The binder, an antibody Fv, covers a stretch of β-strands and the adjoining loops on an LPS-assembly lipoprotein from Phyllobacteriaceae. All structures and binding outcomes here are computed, and none comes from an experiment.

Target, possibly one domain of the protein: MTGSVNDNIRSKLASISINQPGDRVTQEVRNNLIFLFGGGAGEPTSPVYSLQLGISSRDLSLLLVQNATNDKSGQPTAGSMRMTGNYTLTRLSDGKVVGNGTRIVTADYDAPRQRYAVLRAQRDANIRAAREVAEAINLSIAQDLSKL

Starting design: VH: DVQLQESGPSLVKPSQTLSLTCSVTGDSDRKGYYSWIRKFPGNRLEYMGYVNSTGWTSYNPSLKSRISITRDTSKNQYYLDLNSVTTEDTATYYCANNLLAYWGQGTLVTVSA VL: DIVLTQSPATLSVTPGNSVSLSCRASQSLGFYFHWYQQKSHESPRLLIKFVSHTASGIPSRFSGSGSGTDFTLSINSVETEDFGMYFCQQSFSNPYTFGGGTKLEIK

In silico complex, binder last:
């Protein structure tokens, strides 16, 4: 979020279209980026750039506090969701790649013993990671665009 | 400017792995992605997948269990492996760069006993 | 998968006349739509990227238009080197798909 007096960068961000609606996690990152690029105006009607996203999410091995102490009282354990966001930014007029990169974030969660509670915690971690990776990609793209 | 050339066997037996190489010259920025496409008899084109400059891959779901696309950045080469082929995999195989702007010459691969 | 339907399957034209080739998508594509040419014994060549952006080295007689699900390739004053196959392609969602092609031939 720039309180930018740099209208050139804001104008370029607002002109980015994003392809590949993808799976749920990719859709979450895509939705965050649409908001970050357009400030609530939605997707551009006359895009200048195309953004190709690749998003993956991996649950790093659960940190099970009980594995060392074997605590069976139902105390929560912790987990960590790693999200990798890959992007390629292409200018439509000439098809040149004007930026690319990979960003990796993690989001921690409490892993209670109940299976449904764990699934909900994992989903919530994915949502948080998607927001963070979108913010990282947005910053990287703003930097890529500033070099034009 | 960018030139691509496919190489590999022209005949593969059923159940074997089809392995092809795409050699690229003239791509000085190397920031994009390289794709594999095949053309079946009867003019039907199928996009198989890509690998990009960071190693990220994306595959056609119909091939996901059998396909691997990899790269060797030092040689500027891109590889297609398609496992467990059948006669239905007989096609001309192409590699192409970003936006499929430049394509190789294509190589016909026949799968036959 | 997104289906691209090209029409007509074959288009016969006398050199010097203008033609339009049609491609219809099974869902909206935004700008993720491209046209390719393939002449006999050659590899495909990119003509138009992102609906309307002419690729490098493509003569100005080629132009693209359309939106949503309906896209058109126009060739103004067809020349003898333009005969061959034309394919549309979408890059909106995986898997990317191609149309079945339109053959442009001399009348």

Numbering is sequential along each chain, not by an antibody convention. Each variant is built on and compared with the working design, the best so far.

## Variant 1: heavy-chain K31R

Heavy-chain K31, in CDR-H1, rests against target V97 and hydrogen-bonds through its backbone to target N100. The binder bearing K31R is predicted to stick better than the starting design and becomes the working design. Arginine keeps both contacts, adds a hydrogen bond to the V97 backbone and lies against N100. Its longer reach and extra donors probably suit this strand.

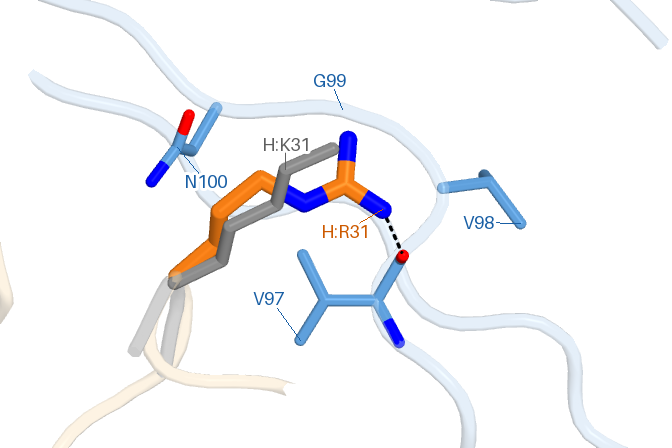
Heavy-chain K31R beside target V97–N100, with the old side chain gray, the new one orange and target residues blue. In every panel, a dashed line is a polar contact in that particular model; only those that persist from model to model count as bonds in the text.

## Variant 2: light-chain S93P

Light-chain S93, in CDR-L3, has no lasting target contact. The predicted outcome of S93P is a large loss of engagement. No reliable pose emerges. Proline may distort the loop where neighboring residues bond to target N19 and Q20.

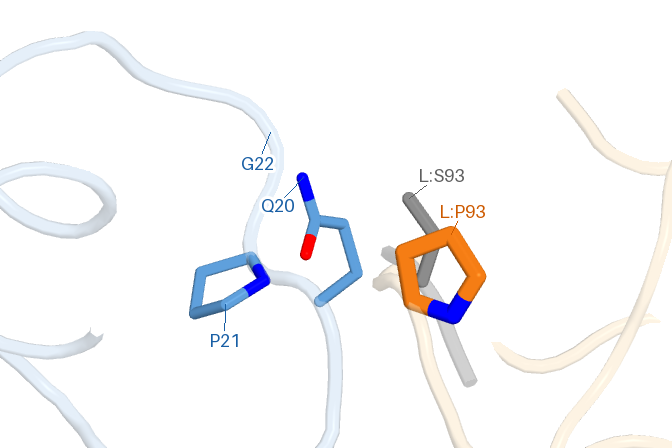
Light-chain S93P, overlaid on the earlier pose, near target Q20, P21 and G22.

## Variant 3: light-chain F92Y

Light-chain F92, in CDR-L3, touches target N19 and shares a backbone-to-backbone hydrogen bond with target Q20. The F92Y mutant should bind about as the working design does and is set aside. Tyrosine preserves both contacts and leans on Q20, but its hydroxyl finds no partner.

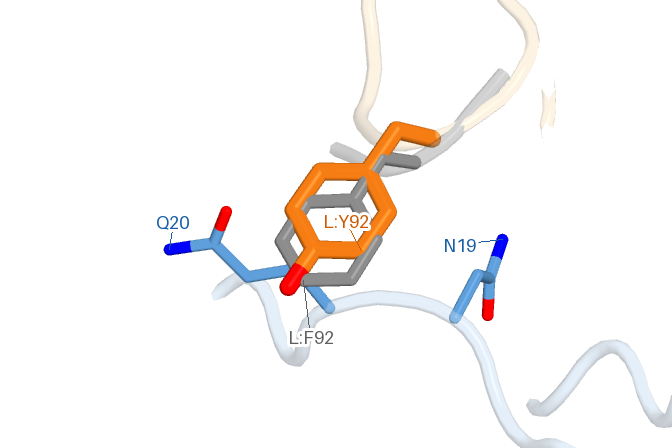
Light-chain F92Y beside target N19 and Q20.

## Variant 4: heavy-chain Y50F/N98D

Heavy-chain Y50 (CDR-H2) grazes target Q52, and heavy-chain N98 (CDR-H3) grazes target T90, G95 and V97. The binder bearing Y50F/N98D is predicted to stick far worse. Phenylalanine meets Q52 and aspartate meets V97, while heavy-chain D29 and R31 lose their bonds to the V97 backbone. Either the missing hydroxyl or a charge beside valine could be responsible.

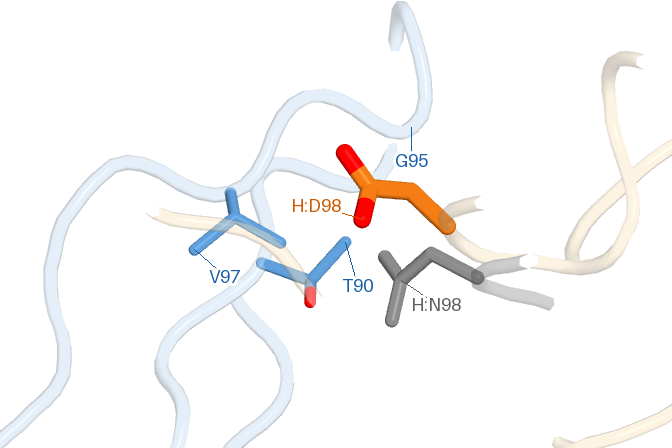
Heavy-chain N98D with target T90, G95 and V97.

## Variant 5: heavy-chain N98I, light-chain H53S

Heavy-chain N98 lightly contacts target T90, G95 and V97, while light-chain H53 (CDR-L2) lies against target L92 and S93. The computed outcome of N98I/H53S is a large loss. No dependable pose is found, so contacts cannot assign the cause.

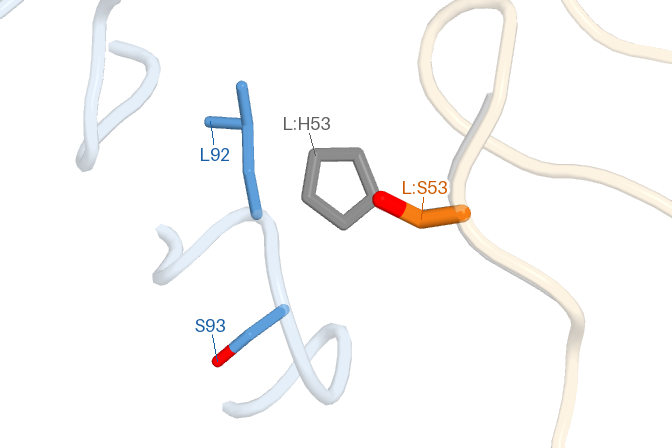
Light-chain H53S, overlaid on the earlier pose, near target L92 and S93.

## Variant 6: heavy-chain N52M, light-chain H53I

Heavy-chain N52 (CDR-H2) hydrogen-bonds to target N86, and light-chain H53 touches target L92 and S93. The N52M/H53I mutant should bind more avidly and becomes the working design. Methionine trades the hydrogen bond for broad contact with target Q52, L53, N86 and Y87, and isoleucine sits against L92. Both plausibly improve nonpolar packing, though neither is tested alone.

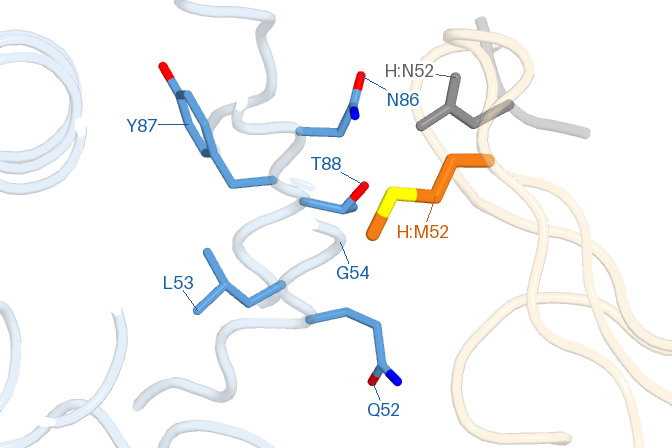
Heavy-chain N52M over target Q52–G54 and N86–T88.

## Variant 7: heavy-chain G32F

Heavy-chain G32, in CDR-H1, only brushes target T88 and V97. The binder bearing G32F is predicted to stick worse. The ring reaches target G95 and K96, but added contact brings no benefit, perhaps because the loop needs glycine's small size or flexibility.

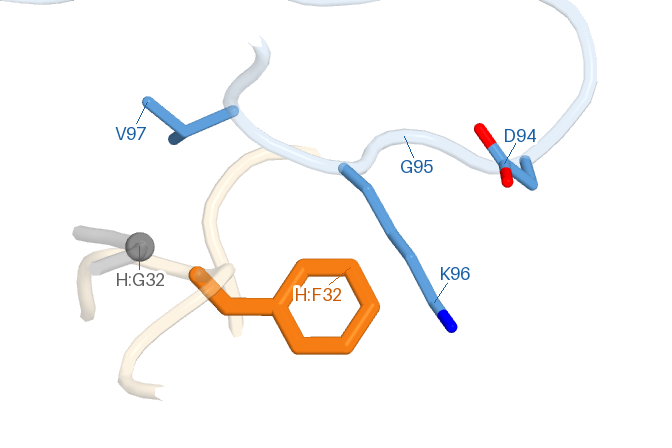
Heavy-chain G32F near target D94–V97, with the old binder overlaid on the new pose.

## Variant 8: heavy-chain W56F

Heavy-chain W56, in CDR-H2, covers target G54 and N86. The predicted outcome of W56F is essentially no change, and the working design stands. Phenylalanine keeps both contacts and adds target I55, suggesting that a single ring suffices.

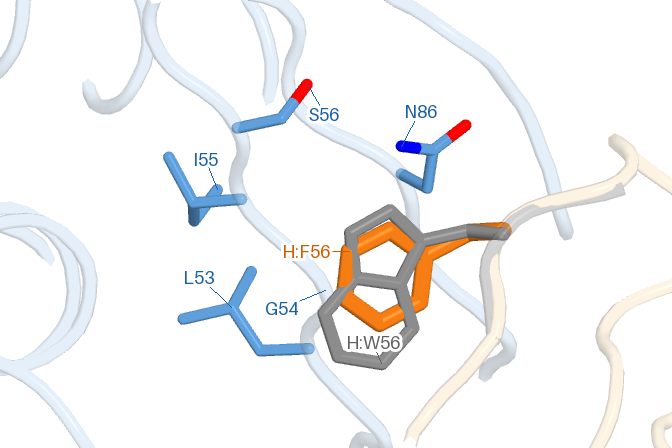
Heavy-chain W56F over target L53–S56 and N86.

## Variant 9: light-chain G30R

Light-chain G30, in CDR-L1, makes no steady target contact. The G30R mutant should bind about as well as the working design and is not kept. Arginine forms a salt bridge with target E43 and bonds to the target P44 backbone. It also approaches target R30, whose like charge may cancel the benefit.

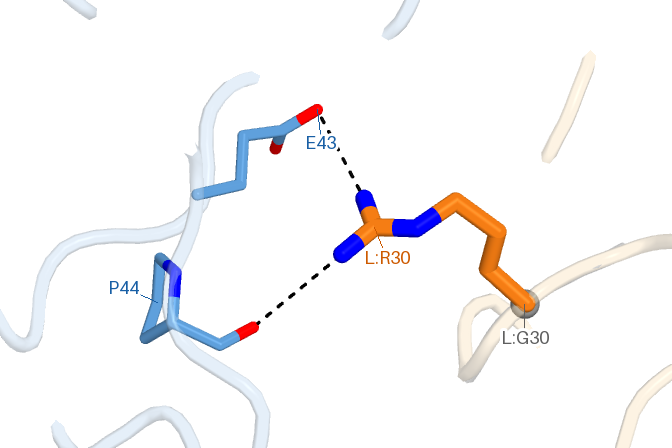
Light-chain G30R with target E43 and P44.

## Variant 10: heavy-chain Y50K, light-chain F50H

Heavy-chain Y50 touches and hydrogen-bonds to target Q52, while light-chain F50 (CDR-L2) rests on target S50 and L92. The binder bearing Y50K/F50H is predicted to stick worse. Lysine bonds to target Q20 and Q52, and histidine bonds to target S17 while touching P47 and L92. The new bonds may not repay the lost aromatic packing, but the edits cannot be separated.

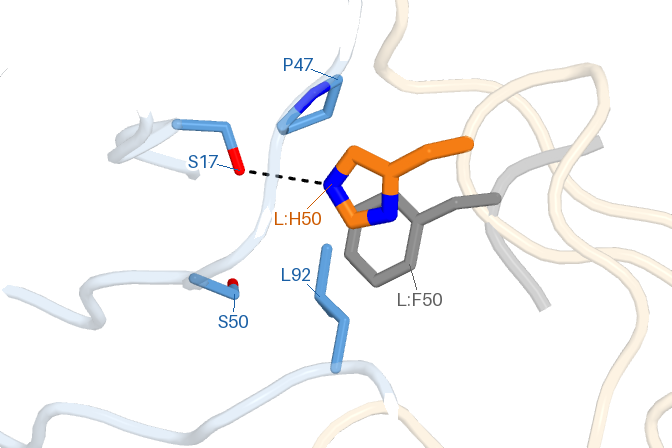
Light-chain F50H among target S17, P47, S50 and L92.

## Variant 11: heavy-chain G32L, light-chain S56G/Y96K

Heavy-chain G32 skims target T88 and V97, light-chain S56 (CDR-L2) skims target S93 and D94, and light-chain Y96 (CDR-L3) hydrogen-bonds to target Q52. The computed outcome of G32L/S56G/Y96K is a large loss. No convincing pose results. Bulk at heavy-chain 32 is suspect after variant 7, although either other edit may contribute.

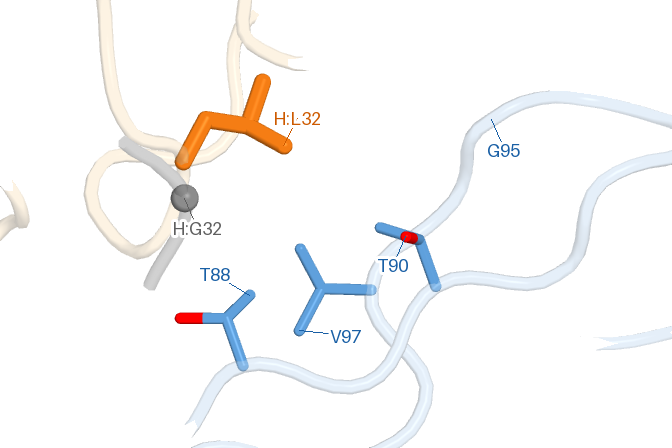
Heavy-chain G32L near target T88, T90, G95 and V97.

## Variant 12: heavy-chain W56F, light-chain F92N/S93N

Heavy-chain W56 covers target G54 and N86, light-chain F92 touches target Q20, and light-chain S93 has no stable contact. The W56F/F92N/S93N mutant should bind more avidly and becomes the working design. Phenylalanine again adds target I55. Light-chain N92 bonds to the Q20 backbone through both its own backbone and its side chain, while N93 just reaches Q20. Because W56F alone is neutral, the gain probably involves the light-chain pair, whose amides suit this polar loop.

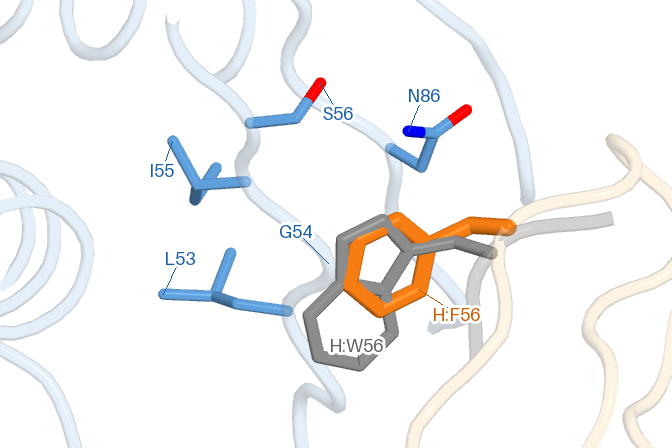
Heavy-chain W56F against target L53–S56 and N86.

## Variant 13: heavy-chain D27G

Heavy-chain D27, in CDR-H1, makes glancing contact with target K96. The binder bearing D27G is predicted to stick about equally well and is not carried forward. Glycine loses the contact, suggesting that this peripheral charge pair contributes little.

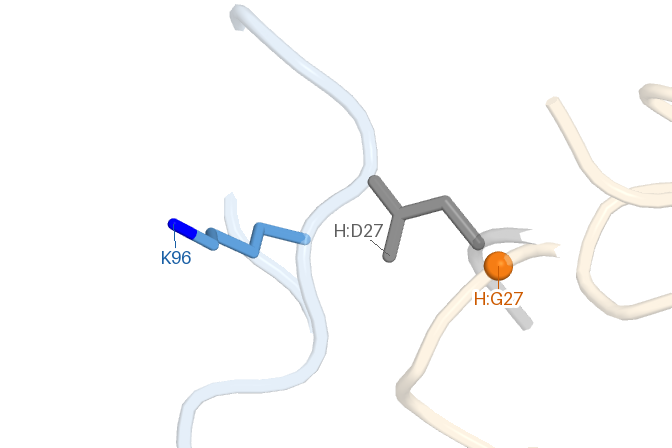
Heavy-chain D27G near target K96.

## Variant 14: heavy-chain G32Q/M52W

Heavy-chain G32 brushes target T88 and V97, and heavy-chain M52 spans target Q52–G54, N86 and Y87. The predicted outcome of G32Q/M52W is a large loss. Glutamine meets V97, tryptophan gains T88 but leaves L53 and G54, and heavy-chain R31 loses its hold on V97. Crowding by either larger side chain could explain this.

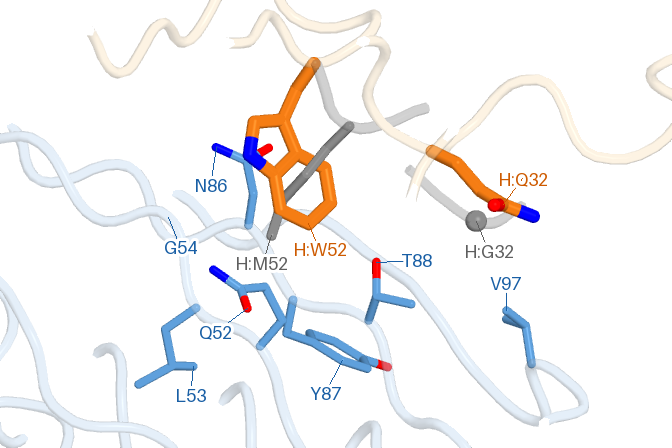
Heavy-chain G32Q/M52W with target Q52–G54, N86–T88 and V97.

## Variant 15: light-chain F31H

Light-chain F31, in CDR-L1, lies against target P47. The F31H mutant should bind much as the working design does and is left behind. Histidine retains P47 and bonds to target S17, while light-chain N92 loses its side-chain bond to target Q20. Either ring appears adequate against the proline.

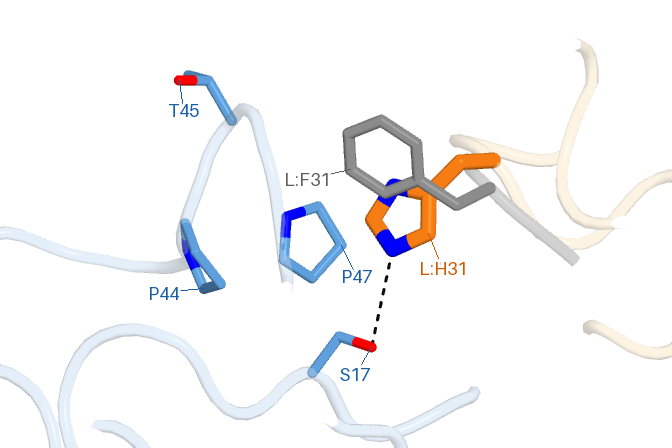
Light-chain F31H with target S17, P44, T45 and P47.

## Variant 16: heavy-chain F56L

Heavy-chain F56 covers target G54, I55 and N86. The binder bearing F56L is predicted to stick worse. Leucine retains only G54. A flat ring, whether phenylalanine or tryptophan, probably covers the surface around this glycine better than a branched chain.

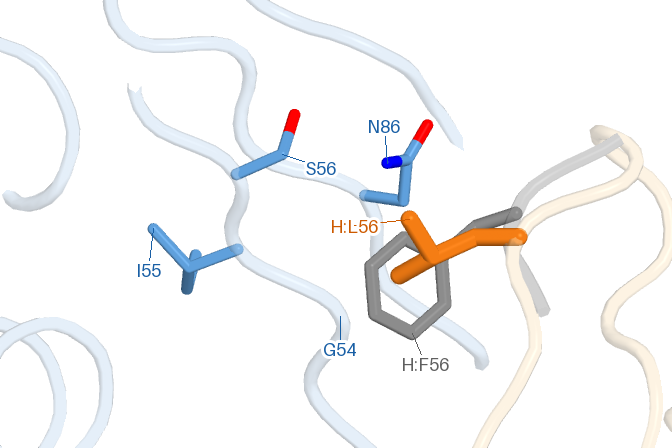
Heavy-chain F56L over target G54–S56 and N86.

## Final design

The best design is variant 12, carrying heavy-chain K31R/N52M/W56F and light-chain H53I/F92N/S93N. It is predicted to bind far better than the starting design, with a confidently modelled interface.

Final sequence: VH: DVQLQESGPSLVKPSQTLSLTCSVTGDSDRRGYYSWIRKFPGNRLEYMGYVMSTGFTSYNPSLKSRISITRDTSKNQYYLDLNSVTTEDTATYYCANNLLAYWGQGTLVTVSA VL: DIVLTQSPATLSVTPGNSVSLSCRASQSLGFYFHWYQQKSHESPRLLIKFVSITASGIPSRFSGSGSGTDFTLSINSVETEDFGMYFCQQSNNNPYTFGGGTKLEIK

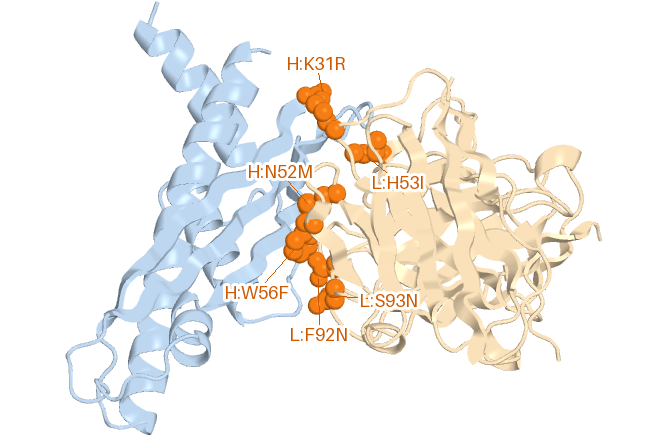
The final complex, with the target pale blue, the binder pale orange and side chains that differ from the start as orange spheres.

## What the target wants

On the heavy chain, the predictions favor arginine at 31 to reach the target V97 backbone and an aromatic ring at 56 over target G54. Methionine at heavy-chain 52 spans the target strands bearing Q52 and N86, and isoleucine at light-chain 53 meets target L92. These two are supported only as a pair.

The target's S17–Q20 loop takes hydrogen bonds, largely to its backbone, from light-chain Y32, S91 and N92, with asparagines at 92 and 93 favored together. Heavy-chain Y50 and light-chain Y96 bond to target Q52, heavy-chain N98 bonds to target T90, and light-chain F50 covers target L92. Keeping these four is prudent, though each is changed only alongside other edits.

The predictions disfavor enlarging heavy-chain G32, leucine at heavy-chain 56 and proline at light-chain 93. Adding a charge at light-chain 30 or removing one at heavy-chain 27, both on the rim, makes little predicted difference.